The target was a bacterial DUF35 domain-containing protein, of which the chain used here may represent a single domain. The binder was a 77-residue miniprotein.

Target sequence: MPRTVDDSLFTETPDGTALLGSRCDDCGAHTFPRQGGCPRCTGTAMADVALAREGTLWSFTVQGFRPKTPYRGPEEFAPYGVGYVELPGQLIVEARLTEHDPDRLEIGMPVRLEMIPFRVDEAGEPVLTFAFAPAGRS

Starting binder sequence: GERDLDRESLRDLFLLLRSYLNNNGGEVEVYISRRRLVELYRFVFGLEDDEDLDDEEIYRRIRRYFRPRVRFRFQDQ

Folding the sequences together gives this model.
């Protein structure tokens, strides 16, 4: 099975891979990644939690112009977007988006977690990370 | 509760935008609601509710802070 960029960021659930975060038992704040202290109330009663796999796009960023010069390297040809995804009742997570065309993205749209290739390891196998994809594939 | 979640996320968005300004030569387009951008400004710059800046002045200050490398595109819900 492909490994991830950091296996400690993930947990397996019956519905698939989920992000592994923390929830403060004192005030209910969530974190990602996991941490031992609450960023909202400074308490230390943090419990592991599998975060929701679906959410809504709270905000997103894209590069303003797509690189298109003939000199551009492969990395400059890979368009990308970064989204802030609200997981209901939990938190907003910063993540790469699988969609990078701003005409196909909309604040409030449903999105879901996907595992995507990030790089190739020394053995030639894909190493996975997470991203969010438009739900419903329109 | 939910307002507190928005405030932490607004701080993180600000830090992300600042990181973009420091780490690449390209321009970044940010898609956000007007309300959330005003909340971002007030949170980051410590404005109290009784400080009476209108939204146009807040937009002007935000644009000056990020210079031309960040353009905001509003999508209100």

The site lay mainly on the target's β-strands, including the stretch from Trp58 to Gln63 and the residues Val82, Tyr84 and Ile92. Around these sat Pro102, in a helix, and loop residues such as Arg40, Gly64 and Ile107.

Every structure and binding outcome described here came from a computational prediction, and none was measured. Each candidate was made from, and compared with, the best design up to that point, called the parent sequence. Mutations always refer to the binder. The first parent sequence was the starting design, which the model could not place on the target with confidence.

## Candidate 1: E8S and Y31L

E8S, in the binder's first helix, and Y31L, in its first strand, were together predicted to be harmful. The pair removed a negative charge and an aromatic ring. Neither candidate nor parent had a reliable pose, so no contacts could account for the decline.

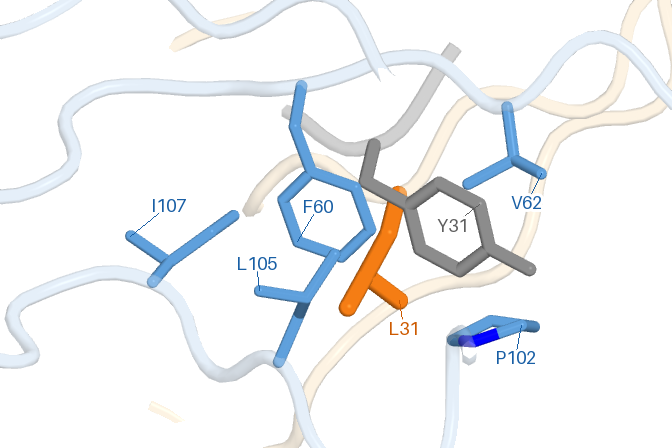
Y31L is shown near target Phe60, Val62 and Pro102, with the old side chain gray, the new one orange and target residues blue. Only one of the repeated predictions is pictured each time, with dashes for its possible hydrogen bonds; the discussion ignores those that don't recur across predictions.

## Candidate 2: L10Y and Q75T

The combination of L10Y in the first helix and Q75T in a C-terminal loop was predicted to be harmless. Binder Tyr10 grazed target Trp58, and Thr75 rested against target Ile107. Contacts could now be described, but they brought no overall gain, and the parent sequence was kept.

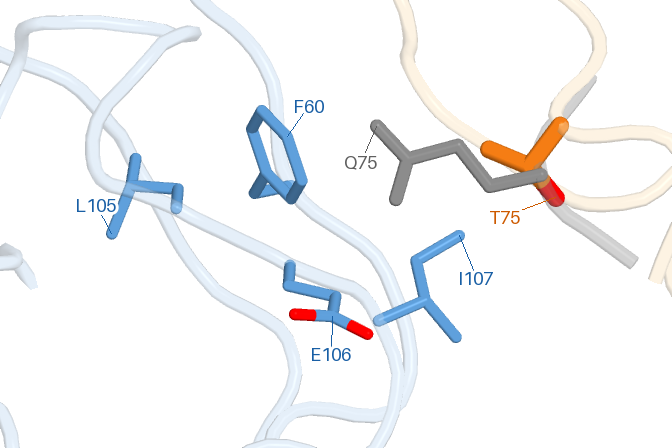
Q75T is shown with target Phe60, Leu105, Glu106 and Ile107.

## Candidate 3: L5F and E27H

Two loop mutations, L5F and E27H, were also predicted to be harmless. Binder Phe5 lay against target Trp58 and Ile92, a reasonable setting for an aromatic ring. His27 touched target Gly64 and made a backbone-to-backbone hydrogen bond with it, which needs no particular side chain. Plausible as these contacts looked, they did not improve on the unplaced parent.

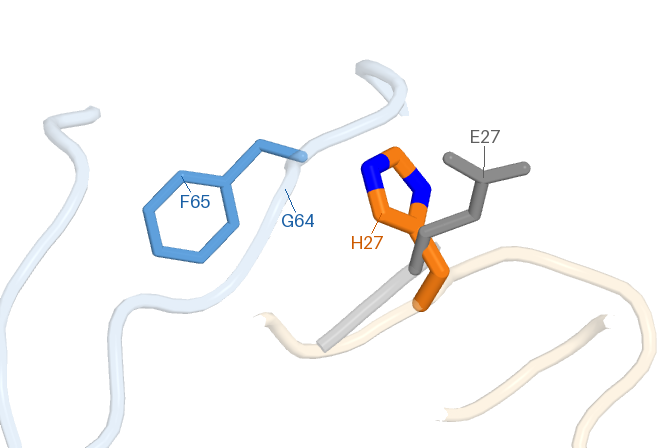
E27H is shown beside target Gly64 and Phe65.

## Candidate 4: Q75V

On its own, Q75V was predicted to be harmful. It replaced a flexible, polar loop side chain with a short, branched hydrocarbon. The binder's position stayed uncertain, leaving the result without a structural explanation.

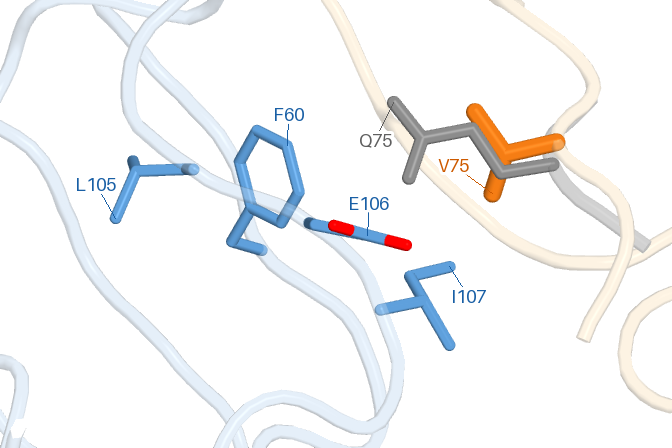
Q75V is shown with target Phe60, Leu105, Glu106 and Ile107.

## Candidate 5: G26T and Y31L

Pairing the loop mutation G26T with Y31L gave a candidate in which the changes were predicted to be harmful. Again no dependable pose emerged. Y31L had now appeared in two losing candidates, but always with a partner, so it could not be blamed alone.

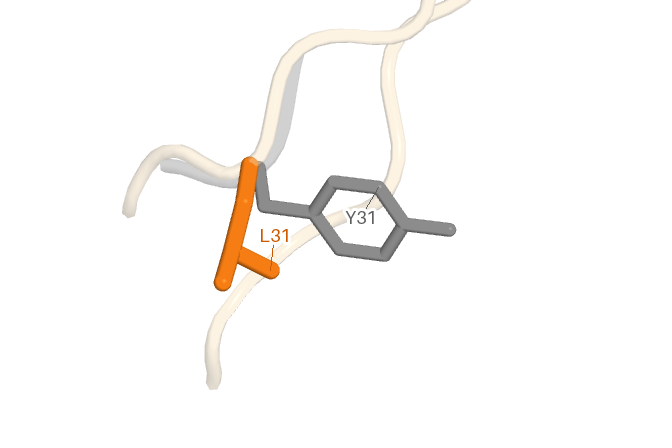
Y31L is shown with the old binder laid onto the new pose and no target residue close enough to draw.

## Candidate 6: S9L and I32E

S9L in the first helix and I32E in the first strand were jointly predicted to be harmful. Glutamate generally suits a β-strand less well than isoleucine and is costly to bury. That may have mattered, but with no trustworthy pose before or after, it remained a guess.

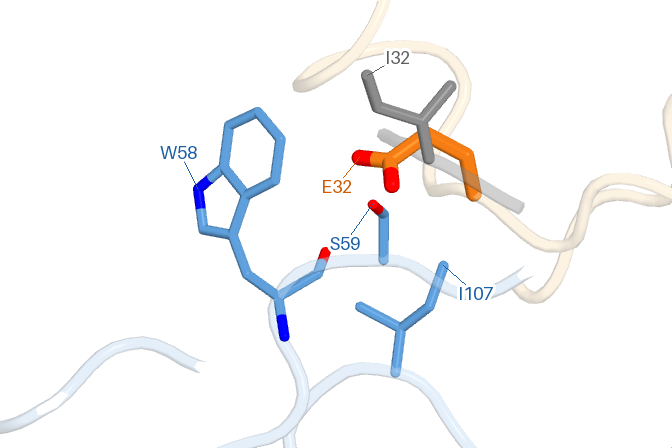
I32E is shown near target Trp58, Ser59 and Ile107.

## Candidate 7: L16Q and R36A

L16Q in the first helix, together with R36A in the second, was predicted to be very helpful. The previously unplaced binder now settled on the target. Binder Ala36 packed against target Trp58, while Gln16 only brushed target Tyr84 and Glu94.

Replacing a long, charged arginine with a methyl group plausibly let the helix approach the tryptophan ring, and glutamine may have suited a partly polar margin better than leucine. Their contributions were not separated. Both were carried forward in the new parent sequence.

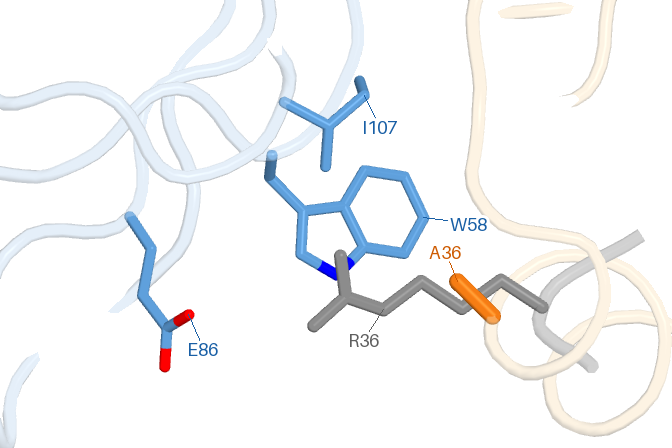
R36A is shown with target Trp58, Glu86 and Ile107.

## Candidate 8: Y20M and Q75A

The prediction for Y20M, in the first helix, combined with Q75A was that they would be very harmful. In the parent, binder Tyr20 had packed against target Thr61 and Val82. Gln75 had lain against target Glu106 and Ile107, hydrogen-bonding to the latter's backbone. With the ring and the amide both gone, the model could no longer place the binder confidently. Either loss could have been responsible.

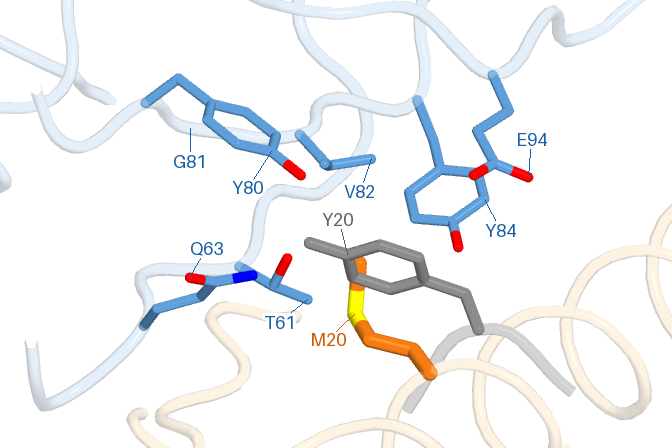
Y20M is shown among target residues including Thr61, Val82 and Tyr84.

## Candidate 9: L17Y and Y20H

L17Y and Y20H, about a turn apart on the first helix, were predicted to be harmful. Like the leucine before it, binder Tyr17 packed on target Tyr84, and it added contact with Thr61 and a hydrogen bond to Ser59. Binder His20 hydrogen-bonded to target Tyr84 but gave up the packing on Thr61 and Val82.

Elsewhere, binder Leu10 reached target Trp58, but Leu13 left target Ile92 and Asp6 lost its salt bridge to target Arg40. The new hydrogen bonds apparently did not repay these losses.

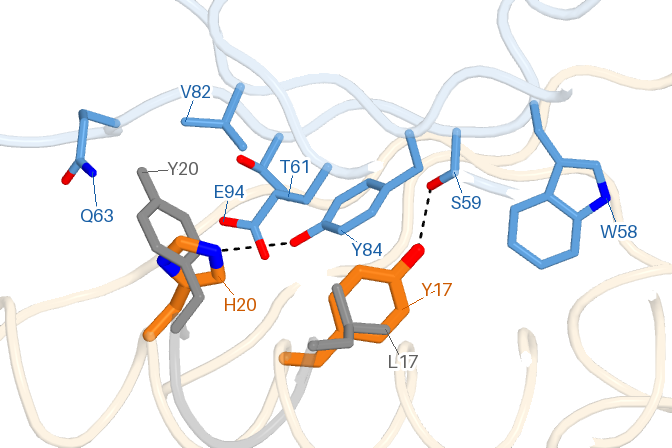
Y20H and L17Y are shown with target residues including Ser59, Thr61, Val82 and Tyr84.

## Candidate 10: V30I

Lengthening a first-strand side chain by one carbon, through V30I, was predicted to be harmful. Binder Val30 had only skimmed target Ser59, Phe60 and Thr61, whereas isoleucine packed against Thr61. Binder Leu40 also gained contact with target Trp58, but Tyr31 lost its packing on target Val62. The extra bulk may have nudged the strand out of its preferred fit.

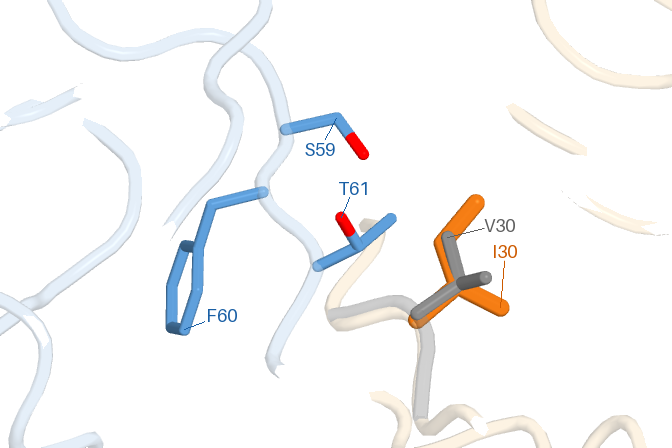
V30I is shown against target Ser59, Phe60 and Thr61.

## Candidate 11: V44A

V44A, in the second helix, was predicted to be harmless. Neither valine nor alanine made lasting contact with the target, consistent with a position outside the interface. The mutation was not kept.

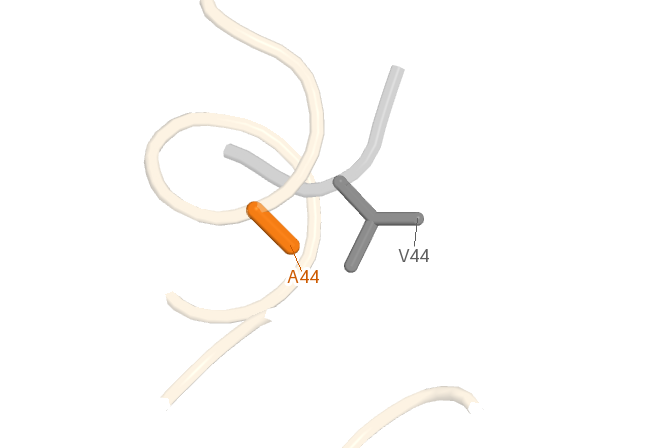
V44A is shown with no target residue close enough to draw.

## Candidate 12: L17M and E29R

Made together, L17M in the first helix and E29R in the first strand were predicted to be helpful. Binder Met17 preserved the packing on target Tyr84, and Arg29 preserved the backbone hydrogen bond to target Val62. Binder Leu40 gained contact with target Trp58, while Tyr20 lost contact with target Thr61.

Flexible methionine may have fitted the aromatic surface better than branched leucine, although the contacts offered no clear explanation. This candidate became the parent sequence.

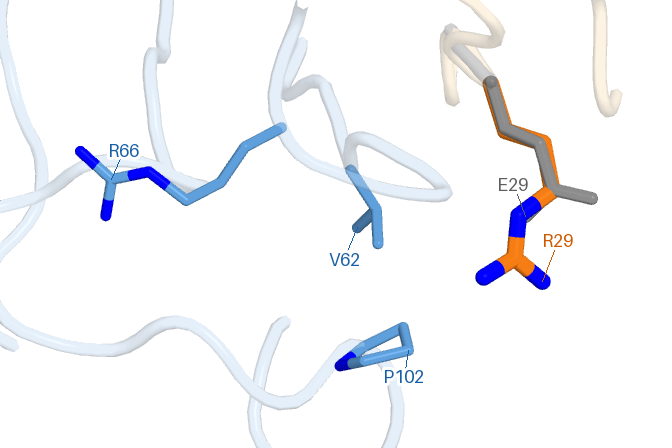
E29R is shown with target Val62, Arg66 and Pro102.

## Candidate 13: E2L and G25P

The loop mutations E2L and G25P were predicted to be helpful as a pair. Binder Glu2 had made no steady contact, but Leu2 packed on target Trp58. Gly25 had been in faint contact with target Gln63 and Pro67, and Pro25 had no lasting partner.

Binder Met17 now reached target Trp58 as Leu40 left it, Tyr20 regained target Thr61, and the backbone of Gly1 hydrogen-bonded to target Glu86. Nonpolar cover for the tryptophan and a loop stiffened by proline were both plausible causes. Both mutations passed into the parent sequence.

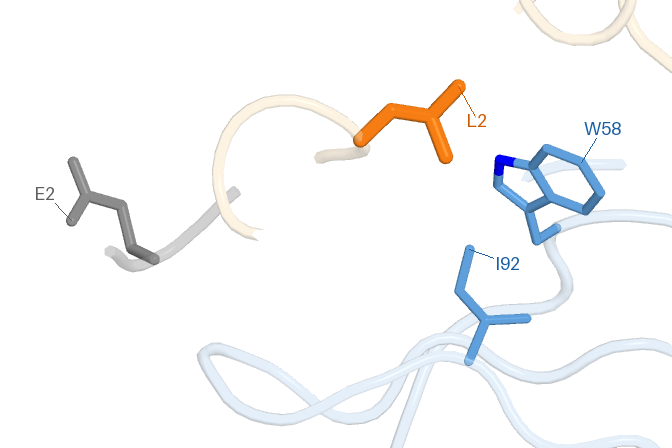
E2L is shown near target Trp58 and Ile92, with the old binder laid onto the new pose.

## Candidate 14: Y20L

The single mutation Y20L was predicted to be harmful. Binder Tyr20 had spanned target Thr61 and Val82; leucine kept Val82 but exchanged Thr61 for Tyr84. This isolated result agreed with the paired losses involving methionine and histidine, suggesting that tyrosine's size and flat shape mattered more than hydrophobicity or aromaticity alone.

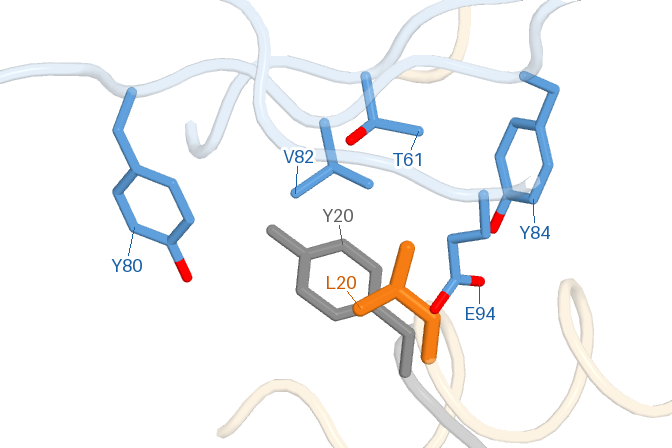
Y20L is shown with target residues including Thr61, Val82 and Tyr84.

## Candidate 15: R29E

R29E, which restored the starting residue, was predicted to be helpful. The backbone hydrogen bond to target Val62 was present with either side chain, so contacts did not explain the gain; charge or an effect on the binder's own fold might have. In hindsight, candidate 12 probably owed its gain to L17M, though the surrounding sequence had since changed. Glu29 was retained in the new parent sequence.

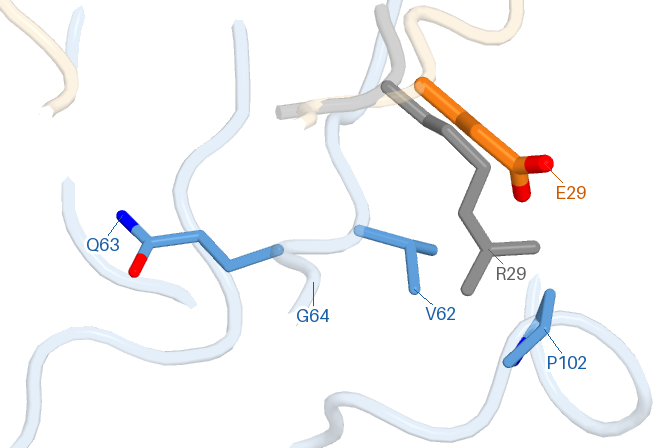
R29E is shown with target Val62, Gln63, Gly64 and Pro102.

## Candidate 16: D4T and D54S

Removing two loop charges with D4T and D54S was predicted to be harmful. Neither position held a steady contact with the target before or after. Any cause was presumably indirect, such as altered loop shape or overall charge.

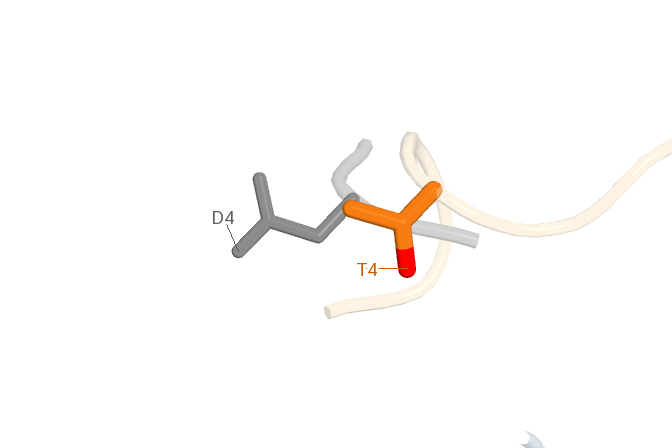
D4T is shown with no target residue close enough to draw.

## Candidate 17: M17Y and E29Q

M17Y combined with E29Q was predicted to be very harmful. Binder Tyr17 kept methionine's contacts with target Trp58 and Tyr84, and added packing and a hydrogen bond at Ser59. Gln29 maintained the backbone bond to target Val62. Binder Leu40 gained target Trp58, while Gln77 lost target Ile107.

These shifts hardly explained so large a drop. Tyrosine at 17 had now featured in two losses and may have been too bulky, but losing the charge at 29 could also have contributed.

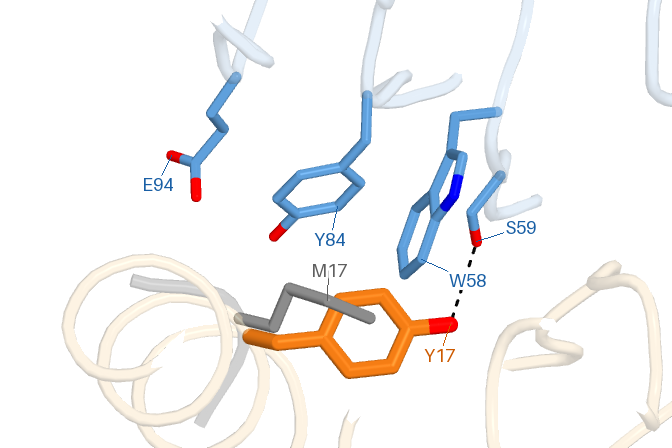
M17Y is shown with target Trp58, Ser59, Tyr84 and Glu94.

## The resulting design and the target's preferences

Candidate 15 was the best design overall. It differed from the start by E2L, L16Q, L17M, G25P and R36A, had a confidently modelled interface, and was predicted to be a large improvement.

Final binder sequence: GLRDLDRESLRDLFLQMRSYLNNNPGEVEVYISRRALVELYRFVFGLEDDEDLDDEEIYRRIRRYFRPRVRFRFQDQ

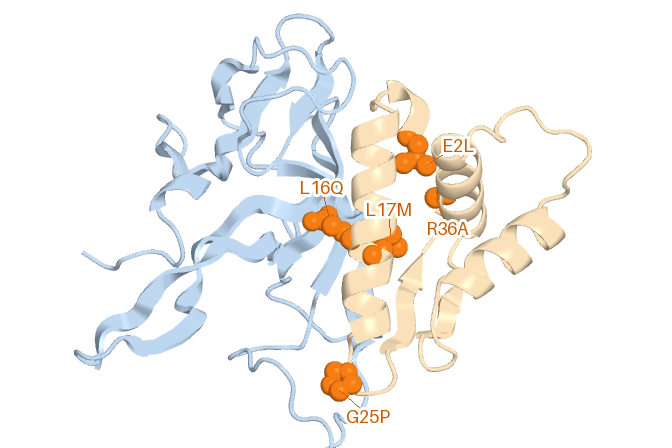
The whole final complex is shown with the target pale blue, the binder pale orange and side chains that differ from the start as orange spheres.

The predictions favored nonpolar cover for target Trp58, supplied by binder Leu2, Leu13, Met17, Ile32 and the small Ala36. Leu13 and Met17 also covered target Tyr84, while Leu5 and Leu13 met target Ile92. Beside this patch, tyrosine was preferred at binder position 20, spanning target Thr61 and Val82.

The modelled interface also relied on strand pairing, with the backbones of binder Glu27, Glu29 and Tyr31 bonding to target Gly64, Val62 and Phe60. Along that strand, the predictions favored glutamate over arginine at 29 and valine over isoleucine at 30, while the ring of Tyr31 rested on target Phe60, Val62 and Pro102.

They argued against smaller side chains at 20 and extra bulk at 30. On weaker evidence from paired mutations, they also disfavored tyrosine at 17, leucine at 31 and removing the aspartates at 4 and 54 together.